Student: The target is a polymerase beta nucleotidyltransferase domain-containing protein from Tissierellales: MQKLIEYANEIMEYISTYKEVRSCTLYGSLANNNFDEYSDIDIEIDVSGYDNSLFVTRLSEIMAIKYPIIFSDYAPSLIPESYVVSIAIDENNPFCVVDFKCVANPHYTTLGKKDFILDKVEHTMKIWTANCKHYLRGIDCQSDITKMAKRIIGAEKISYMSELELLDVTLNWLEQNCEEKHYKYVSNCRKFIE

The starting minibinder is: MEELTKEELKNLDEETLKKYLEKAEKALKSRGADPGEDYEEALKKVIKIIAGALKLQKEAGKPKEDIEAQEKILEAHVEYFELMFGD

Structure prediction before any mutation:
Amino acid sequence: MQKLIEYANEIMEYISTYKEVRSCTLYGSLANNNFDEYSDIDIEIDVSGYDNSLFVTRLSEIMAIKYPIIFSDYAPSLIPESYVVSIAIDENNPFCVVDFKCVANPHYTTLGKKDFILDKVEHTMKIWTANCKHYLRGIDCQSDITKMAKRIIGAEKISYMSELELLDVTLNWLEQNCEEKHYKYVSNCRKFIE
Amino acid sequence: MEELTKEELKNLDEETLKKYLEKAEKALKSRGADPGEDYEEALKKVIKIIAGALKLQKEAGKPKEDIEAQEKILEAHVEYFELMFGD
């Protein structure tokens, strides 16, 4: 828990050294002092005066200077002025993911869905971790976990599988398809569903 | 997405919409939503919400400047949808 707050403070201080960055703001559970062992780090970066759709693409490289980057996974936003990337920085805590929300006023929509090329393995790692924490919290996630597993092993193989079985089959796929940089992260993920 | 009441839609402005969308986006991210299908579906719903709000606001006789602001919000989301998910 204390390490998440240390990460957040260090990351915000570091990111703020870039001239494009007007401010960094912590939000979500850490900002409200309402976090647990599964909490991630939510940071909003205001780059007003610059193209936030382009700046968000630099965040993985920027973070790599100071932190190991296990995965980086983009998502579109429901808000036109907002761009999102999730970056995992701690292979010993799979839930320690930094969710960056990059905003600007005025904003730019230079990059669309096709411009964010997703690594299927890393995208699946993010989805698996998110579903796993909901499963561990006792939140009904059958629909989302089924959707995740269907993308990996197809619709016919997942009939009548439990949430745990779907997490297991997806993690097995990750174990077989990930790269050396992911090995420790995936091994630690396995421990949560043993 | 949580549904908005007719009264909430009649009084929907840019700030309230942004807060609503931030809550909805947090839910999508925390559930590991697919950036393609799930976000495309969600953004279609957002556009319907804004269009519905605009219709109700016109019927309620809201000031012209409020209607014009809501129209710009709708236009921005439609343009964004086409950028993100159009071919």
């Amino acid at each position: 828990m204390q390490k998440l707050i240390e990460y957040a403070n260090e990351i915000m201080e570091y990111i703020s050294t870039y001239k494009e960055v007007r401010s960094c703001t912590l939000y979500g559970s850490l900002a409200n002092n309402n976090f647990d062992e599964y909490s991630d780090i939510d940071i909003e970066i205001d780059v007003s005066g610059y193209d936030n759709s382009l700046f968000v693409t630099r965040l993985s490289e920027i973070m790599a200077i100071k932190y190991p980057i296990i995965f980086s996974d983009y998502a579109p936003s429901l808000i036109p002025e907002s761009y999102v990337v999730s970056i995992a920085i701690d292979e010993n805590n799979p839930f320690c993911v930094v969710d960056f929300k990059c905003v600007a006023n005025p904003h730019y929509t230079t990059l669309g869905k096709k411009d964010f090329i997703l690594d299927k393995v890393e995208h699946t790692m993010k989805i698996w971790t998110a579903n796993c924490k909901h499963y561990l919290r006792g939140i009904d996630c059958q629909s989302d976990i089924t959707k995740m597993a269907k993308r990996i092993i197809g619709a016919e193989k997942i009939s009548y599988m439990s949430e745990l079985e779907l997490l297991d089959v997806t993690l097995n796929w990750l174990e077989q398809n990930c790269e050396e940089k992911h090995y420790k992260y995936v091994s630690n993920c396995r421990k949560f569903i043993e | 997405m949580e549904e908005l009441t007719k009264e909430e839609l009649k009084n929907l402005d840019e700030e309230t919409l942004k807060k609503y969308l931030e809550k909805a986006e947090k839910a999508l991210k925390s559930r590991g939503a697919d950036p393609g299908e799930d976000y495309e579906e969600a953004l279609k719903k957002v556009i319907k919400i804004i269009a519905g709000a605009l219709k109700l606001q016109k019927e309620a006789g809201k000031p012209k400047e409020d209607i014009e602001a809501q129209e710009k919000i709708l236009e921005a989301h439609v343009e964004y949808f086409e950028l993100m998910f159009g071919d």

How does it sit?

Tutor: Its second, third and fourth helices gather around the target's loop from Pro76 to Glu81. Nearby, binder Lys18 pairs with target Glu81, Arg31 with target Asp144, and Asp38 with target Lys147 and Arg151. All structures and binding outcomes here are computed predictions, not measurements. Each design is compared with the reference, the best so far.

Student: What about methionine in place of both Leu21 and Leu43, and glutamine in place of Phe85? The leucines touch target Ile79 and Leu78 respectively, and Phe85 touches target Pro76 and Lys113.

Tutor: Predicted affinity decreases sharply. The methionines keep those partners, but Gln85 loses hold. Lost nonpolar packing may contribute, though no mutation is isolated.

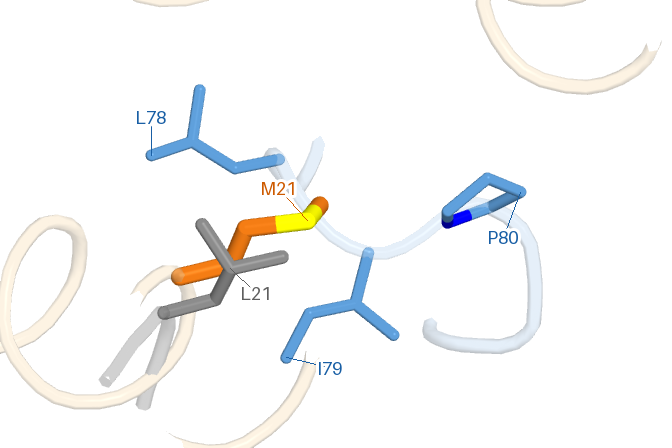
Methionine in place of Leu21 near target Ile79, with the old side chain gray, the new orange and target residues blue. Throughout, dashed lines are the polar contacts of just the one model drawn; the description keeps to bonds found in a majority of the models.

Student: Next is glutamine in place of Lys26, which has no lasting partner, and tyrosine in place of Asp38, which pairs with target Lys147 and Arg151.

Tutor: The predicted effect is negative. Gln26 stays unengaged, while Tyr38 hydrogen-bonds to target Asp144 and Lys147. Those bonds may be poor compensation for salt bridges to a positive patch.

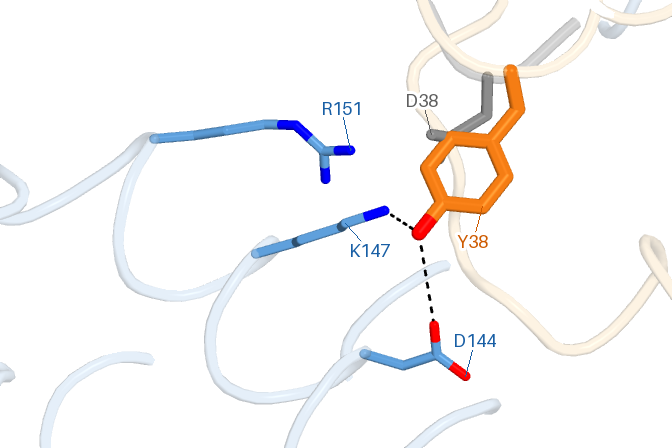
Tyrosine in place of Asp38, with target Asp144, Lys147 and Arg151.

Student: And tryptophan in place of both Pro35 and His77? The proline touches target Ala75, Pro76 and His123, and the histidine touches target Pro80.

Tutor: This is predicted to improve binding and becomes the reference. Trp35 rests against target Ala75 and Pro76. Trp77 keeps Pro80 and adds a hydrogen bond to the target's Leu78 backbone. Broad rings plausibly suit this loop's nonpolar surface, though either could be responsible.

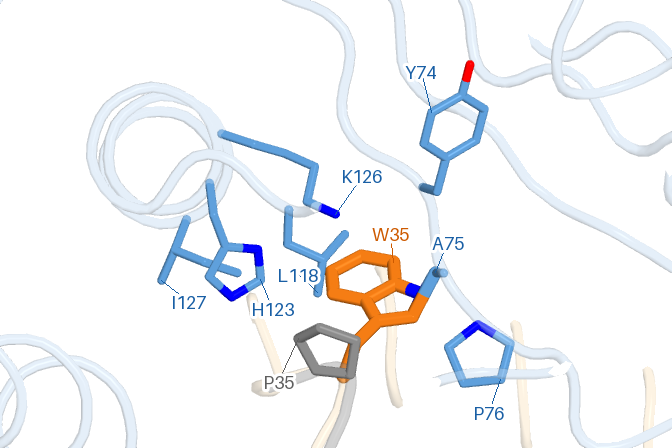
Tryptophan in place of Pro35, with target Ala75, Pro76 and His123.

Student: What of phenylalanine in place of Trp35, on target Ala75 and Pro76, plus methionine in place of Leu43, on target Leu78?

Tutor: The pair is predicted to be strongly deleterious. Phe35 reaches further, to target Tyr74, Lys113 and Leu118, but Met43 only grazes Leu78 and binder Trp77 loses its hydrogen bond. Both designs containing Met43 fare badly, hinting that leucine's branched shape fits better.

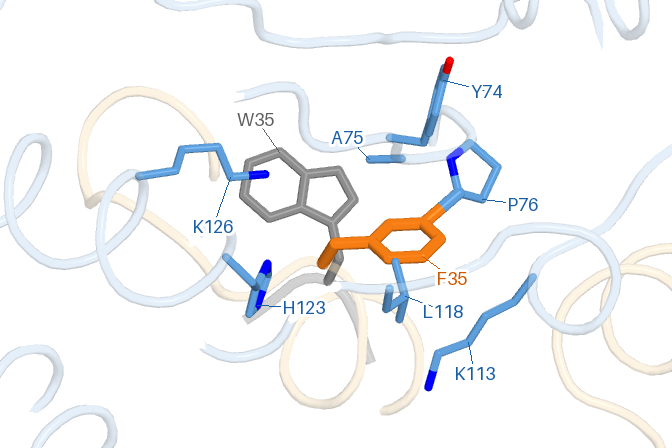
Phenylalanine in place of Trp35, with target Tyr74, Ala75 and Pro76.

Student: Now leucine in place of Gly32, which brushes target Ile127, Ala130 and Asn131, and isoleucine in place of Tyr80, which hydrogen-bonds to the target's Ser77 backbone and touches Ile79 and Pro80.

Tutor: Predicted affinity falls steeply, and no reliable binding arrangement emerges. Leucine might crowd the binder's loop, and isoleucine lacks tyrosine's ring and hydroxyl, but both explanations are conjecture.

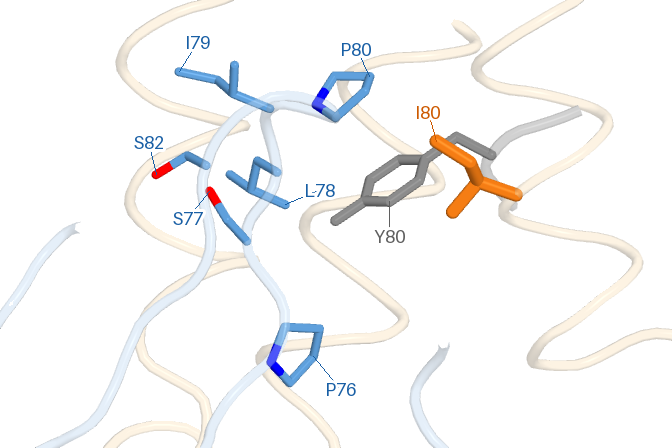
Isoleucine in place of Tyr80, laid onto the earlier pose near target Ser77 and Pro80.

Student: How about lysine in place of Glu25 and leucine in place of Met84? Glu25 hydrogen-bonds to target Ser77 and touches Leu78, while Met84 touches target Pro76 and Gly112.

Tutor: The predicted effect is strongly negative, again with the binder's placement uncertain. Lysine cannot accept hydrogen bonds as glutamate does, which could matter, though Leu84 may share the blame.

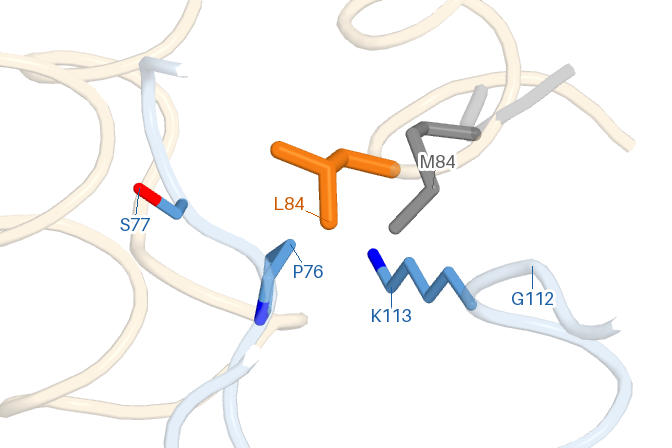
Leucine in place of Met84, laid onto the earlier pose near target Pro76 and Gly112.

Student: Then methionine in place of Lys29, which lacks a stable partner, and aspartate in place of Ser30, whose backbone bonds to target His134?

Tutor: Predicted affinity increases, and both are carried forward. Met29 meets target Val84 and Asp99. Asp30 keeps the backbone bond, although it sits near target Asp40, a like charge. Binder Lys26 also pairs with target Asp42. The added packing and salt bridge may outweigh the repulsion.

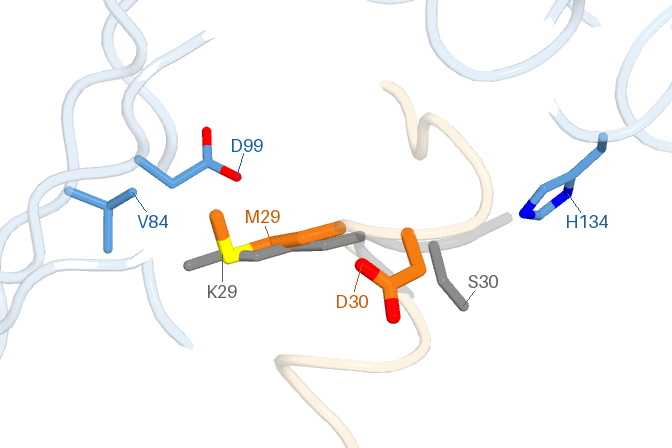
Methionine in place of Lys29 and aspartate in place of Ser30, with target Val84, Asp99 and His134.

Student: Suppose we take methionine in place of Lys10, outside the interface, and proline in place of Trp35, which now bonds to the target's Tyr74 backbone and touches Pro76, Leu118 and His123.

Tutor: That is predicted to impair binding. Pro35 keeps the packing partners but loses the hydrogen bond, and binder Asp34 loses its bond to target His123. Since Met10 makes no contact, losing tryptophan is the likelier cause.

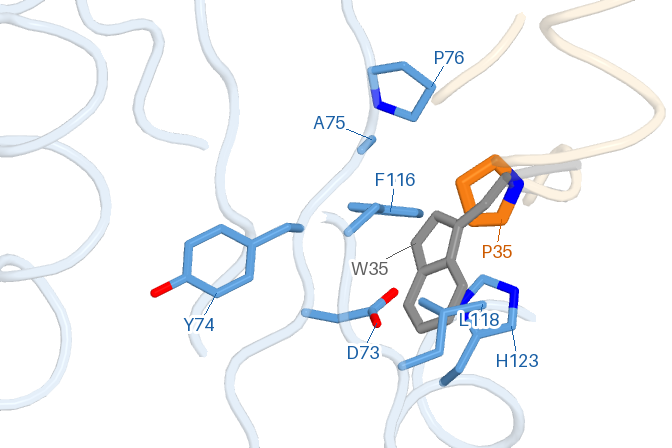
Proline in place of Trp35, with target Tyr74, Pro76 and His123.

Student: What about phenylalanine in place of both Glu41 and Met84, and tyrosine in place of Leu83? Glu41 pairs with target Lys147, Met84 touches target Lys113, and Leu83 grazes target Lys114.

Tutor: Predicted affinity decreases. Tyr83 meets target Gly112 and Phe84 meets Pro76 and Lys113, but Phe41 finds no partner, and binder Asp38 loses target Arg151. The extra packing apparently cannot repay the lost salt bridges.

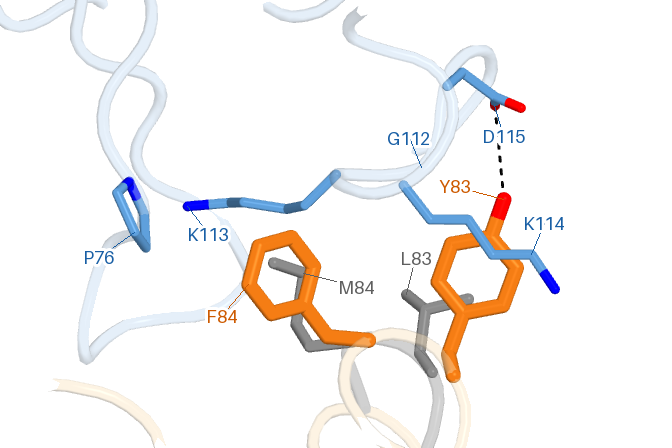
Phenylalanine in place of Met84 and tyrosine in place of Leu83, with target Pro76, Gly112 and Lys113.

Student: And valine in place of Tyr39, which covers target Pro76, Ser77 and Leu78, with phenylalanine in place of Ala42, which skims Leu78?

Tutor: Together they are predicted to impair binding severely. Phe42 engages target Leu78, but Val39 retains only Pro76, and binder Trp77 loses its hydrogen bond. Valine may be too short to span the loop, or phenylalanine too bulky beside it.

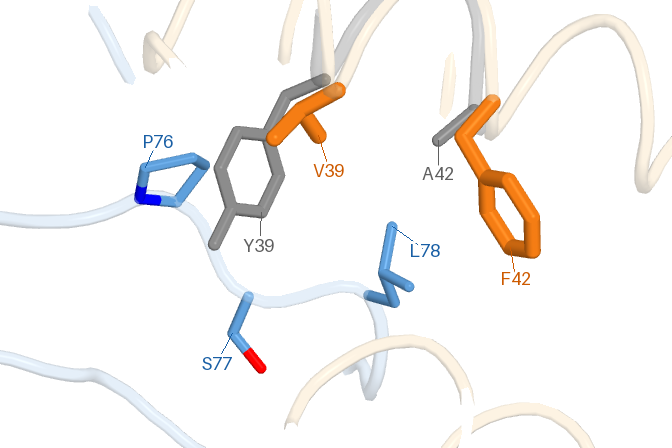
Valine in place of Tyr39 and phenylalanine in place of Ala42, with target Pro76, Ser77 and Leu78.

Student: Next comes tryptophan in place of Tyr39, on that same stretch, and glutamate in place of Met84, against target Lys113.

Tutor: The predicted effect is positive, giving a new reference. Trp39 covers the same target residues, and Glu84 hydrogen-bonds to the backbone of target Lys113 and Lys114. A carboxylate can accept bonds from backbone amides, which may help here, as may the larger ring.

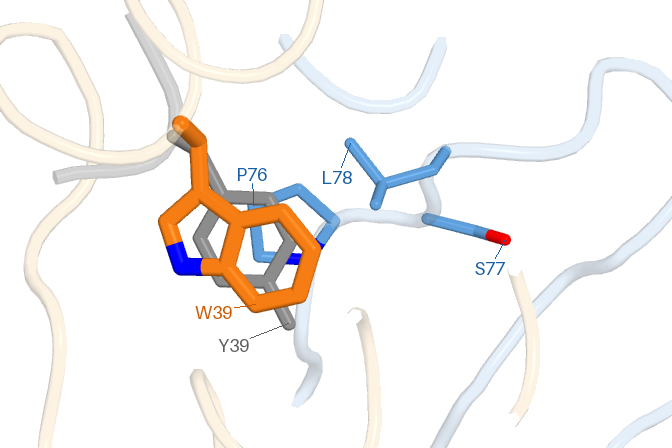
Tryptophan in place of Tyr39, with target Pro76, Ser77 and Leu78.

Student: What of glutamate in place of both Ala27 and Gly52, neither in regular contact, and leucine in place of Ala42, at the edge of target Leu78?

Tutor: These are predicted to be beneficial and join the reference. The glutamates stay unengaged and Leu42 still only skims Leu78, so their contacts do not explain it. Elsewhere, binder Gly32 gains a backbone bond to target Asn131. Replacing glycine might steady the third helix.

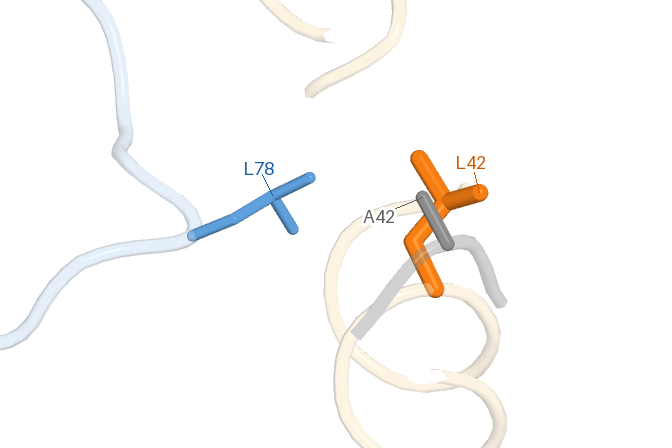
Leucine in place of Ala42, with target Leu78.

Student: Now proline in place of Glu25, which bonds to target Ser77 and the Leu78 backbone, and glutamate in place of Ala33, which brushes target Ile127 and Asp144.

Tutor: Predicted affinity decreases greatly. Pro25 loses its hold, and Glu33 only grazes target His123, Lys147 and Arg151. Proline removes the hydrogen bonds and may distort the helix. Both replacements of Glu25 accompany large losses, suggesting it is an anchor.

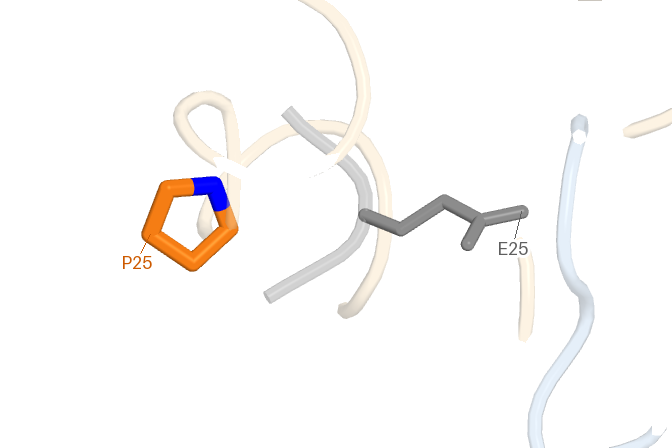
Proline in place of Glu25, with the old binder laid onto the new pose.

Student: How about glutamine in place of Arg31 and tyrosine in place of Trp39? Arg31 touches target His134 and pairs with Asp144, while Trp39 touches target Pro76 and Lys113 and bonds to the Ser77 backbone.

Tutor: The combination is predicted to be deleterious. Gln31 stays against His134 but forfeits the salt bridge. Tyr39 keeps the backbone bond but no longer reaches Lys113. Either loss could account for it.

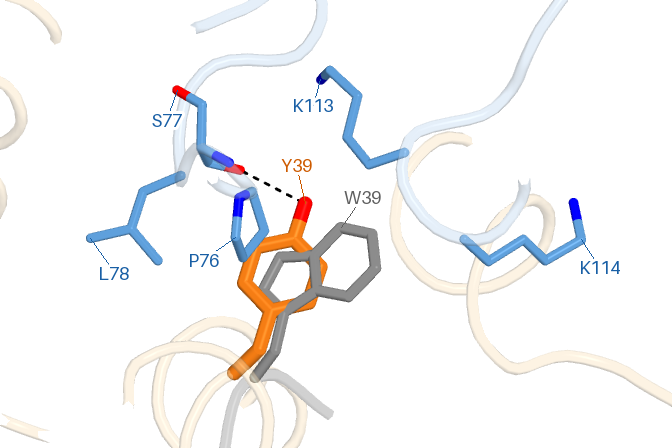
Tyrosine in place of Trp39, with target Pro76, Ser77 and Lys113.

Student: And tyrosine in place of Trp39 again, with asparagine in place of Trp35, which now lies along target Pro76, Ser77 and Leu78?

Tutor: The predicted effect is negative. Asn35 touches target Pro76 and His123, Tyr39 covers the loop without the Ser77 bond, and binder Asp34 loses target His123. The smaller side chains probably fill this surface less well.

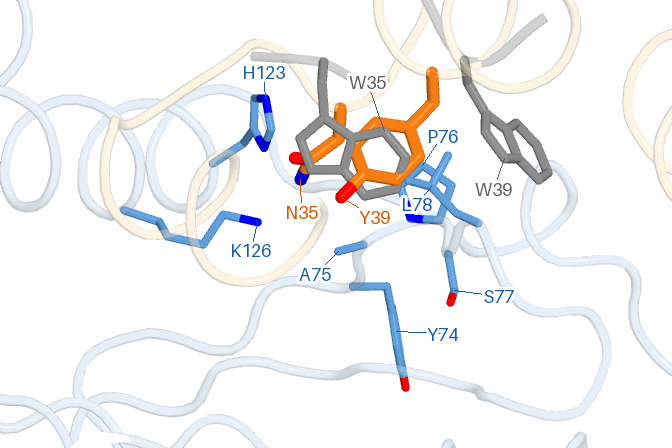
Asparagine in place of Trp35 and tyrosine in place of Trp39, with target Pro76, Ser77 and His123.

Student: What about glutamate in place of Lys18, which touches target Ile79 and pairs with Glu81, and alanine in place of Glu37, which pairs with target Arg151?

Tutor: Predicted affinity drops markedly. Both salt bridges vanish, with Glu18 just brushing Ile79 and Ala37 just brushing Arg151. An acid near target Glu81 may also be repelled.

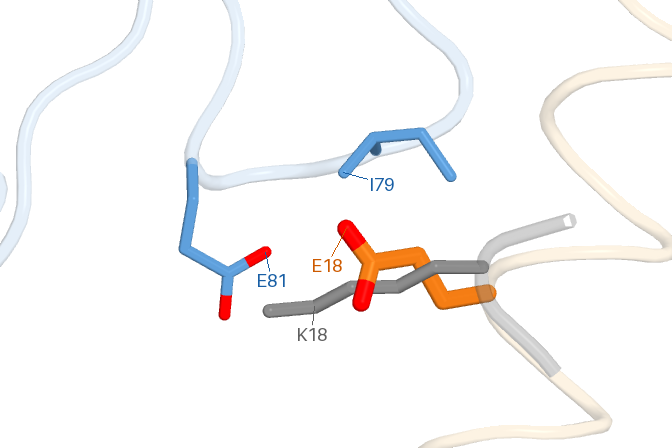
Glutamate in place of Lys18, with target Ile79 and Glu81.

Student: And glutamine in place of Arg31, paired with target Asp144, plus asparagine in place of Tyr80, which bonds to target Ser77 and Lys113 and touches Ile79 and Pro80?

Tutor: This is predicted to impair binding heavily. Gln31 keeps only target His134, and Asn80 only target Pro80. The earlier design with Gln31 suffers less, which points toward Tyr80 mattering, although the accompanying mutations differ.

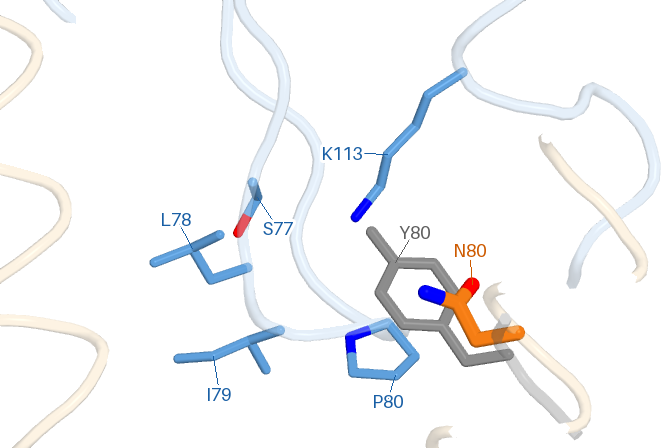
Asparagine in place of Tyr80, with target Ser77, Pro80 and Lys113.

Student: Which design is best overall?

Tutor: The reference carrying Glu27, Met29, Asp30, Trp35, Trp39, Leu42, Glu52, Trp77 and Glu84. Its modelled interface is confident, and its predicted binding is far better than the start's. Its sequence is: MEELTKEELKNLDEETLKKYLEKAEKELMDRGADWGEDWEELLKKVIKIIAEALKLQKEAGKPKEDIEAQEKILEAWVEYFELEFGD

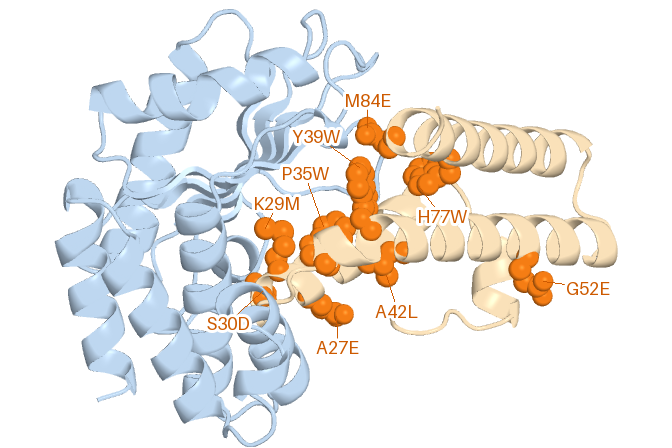
The final complex, target pale blue and binder pale orange, with changed side chains as orange spheres.

Student: So what does this target want?

Tutor: The predictions favor large aromatics around its Pro76 to Pro80 stretch: tryptophan at binder positions 35, 39 and 77, and tyrosine at 80, supported by Leu21 and Leu43. They favor hydrogen-bond acceptors at binder Glu25 and Glu84, and methionine at 29. Around these, they favor complementary charges, with binder Lys18 and Arg31 facing target Glu81 and Asp144, and binder Asp34, Glu37 and Asp38 facing target Arg151 and Lys147. They disfavor shrinking those aromatics, replacing Glu25, methionine at 43, and trading salt bridges for neutral contacts. Because the mutations come in groups, each individual preference remains an inference.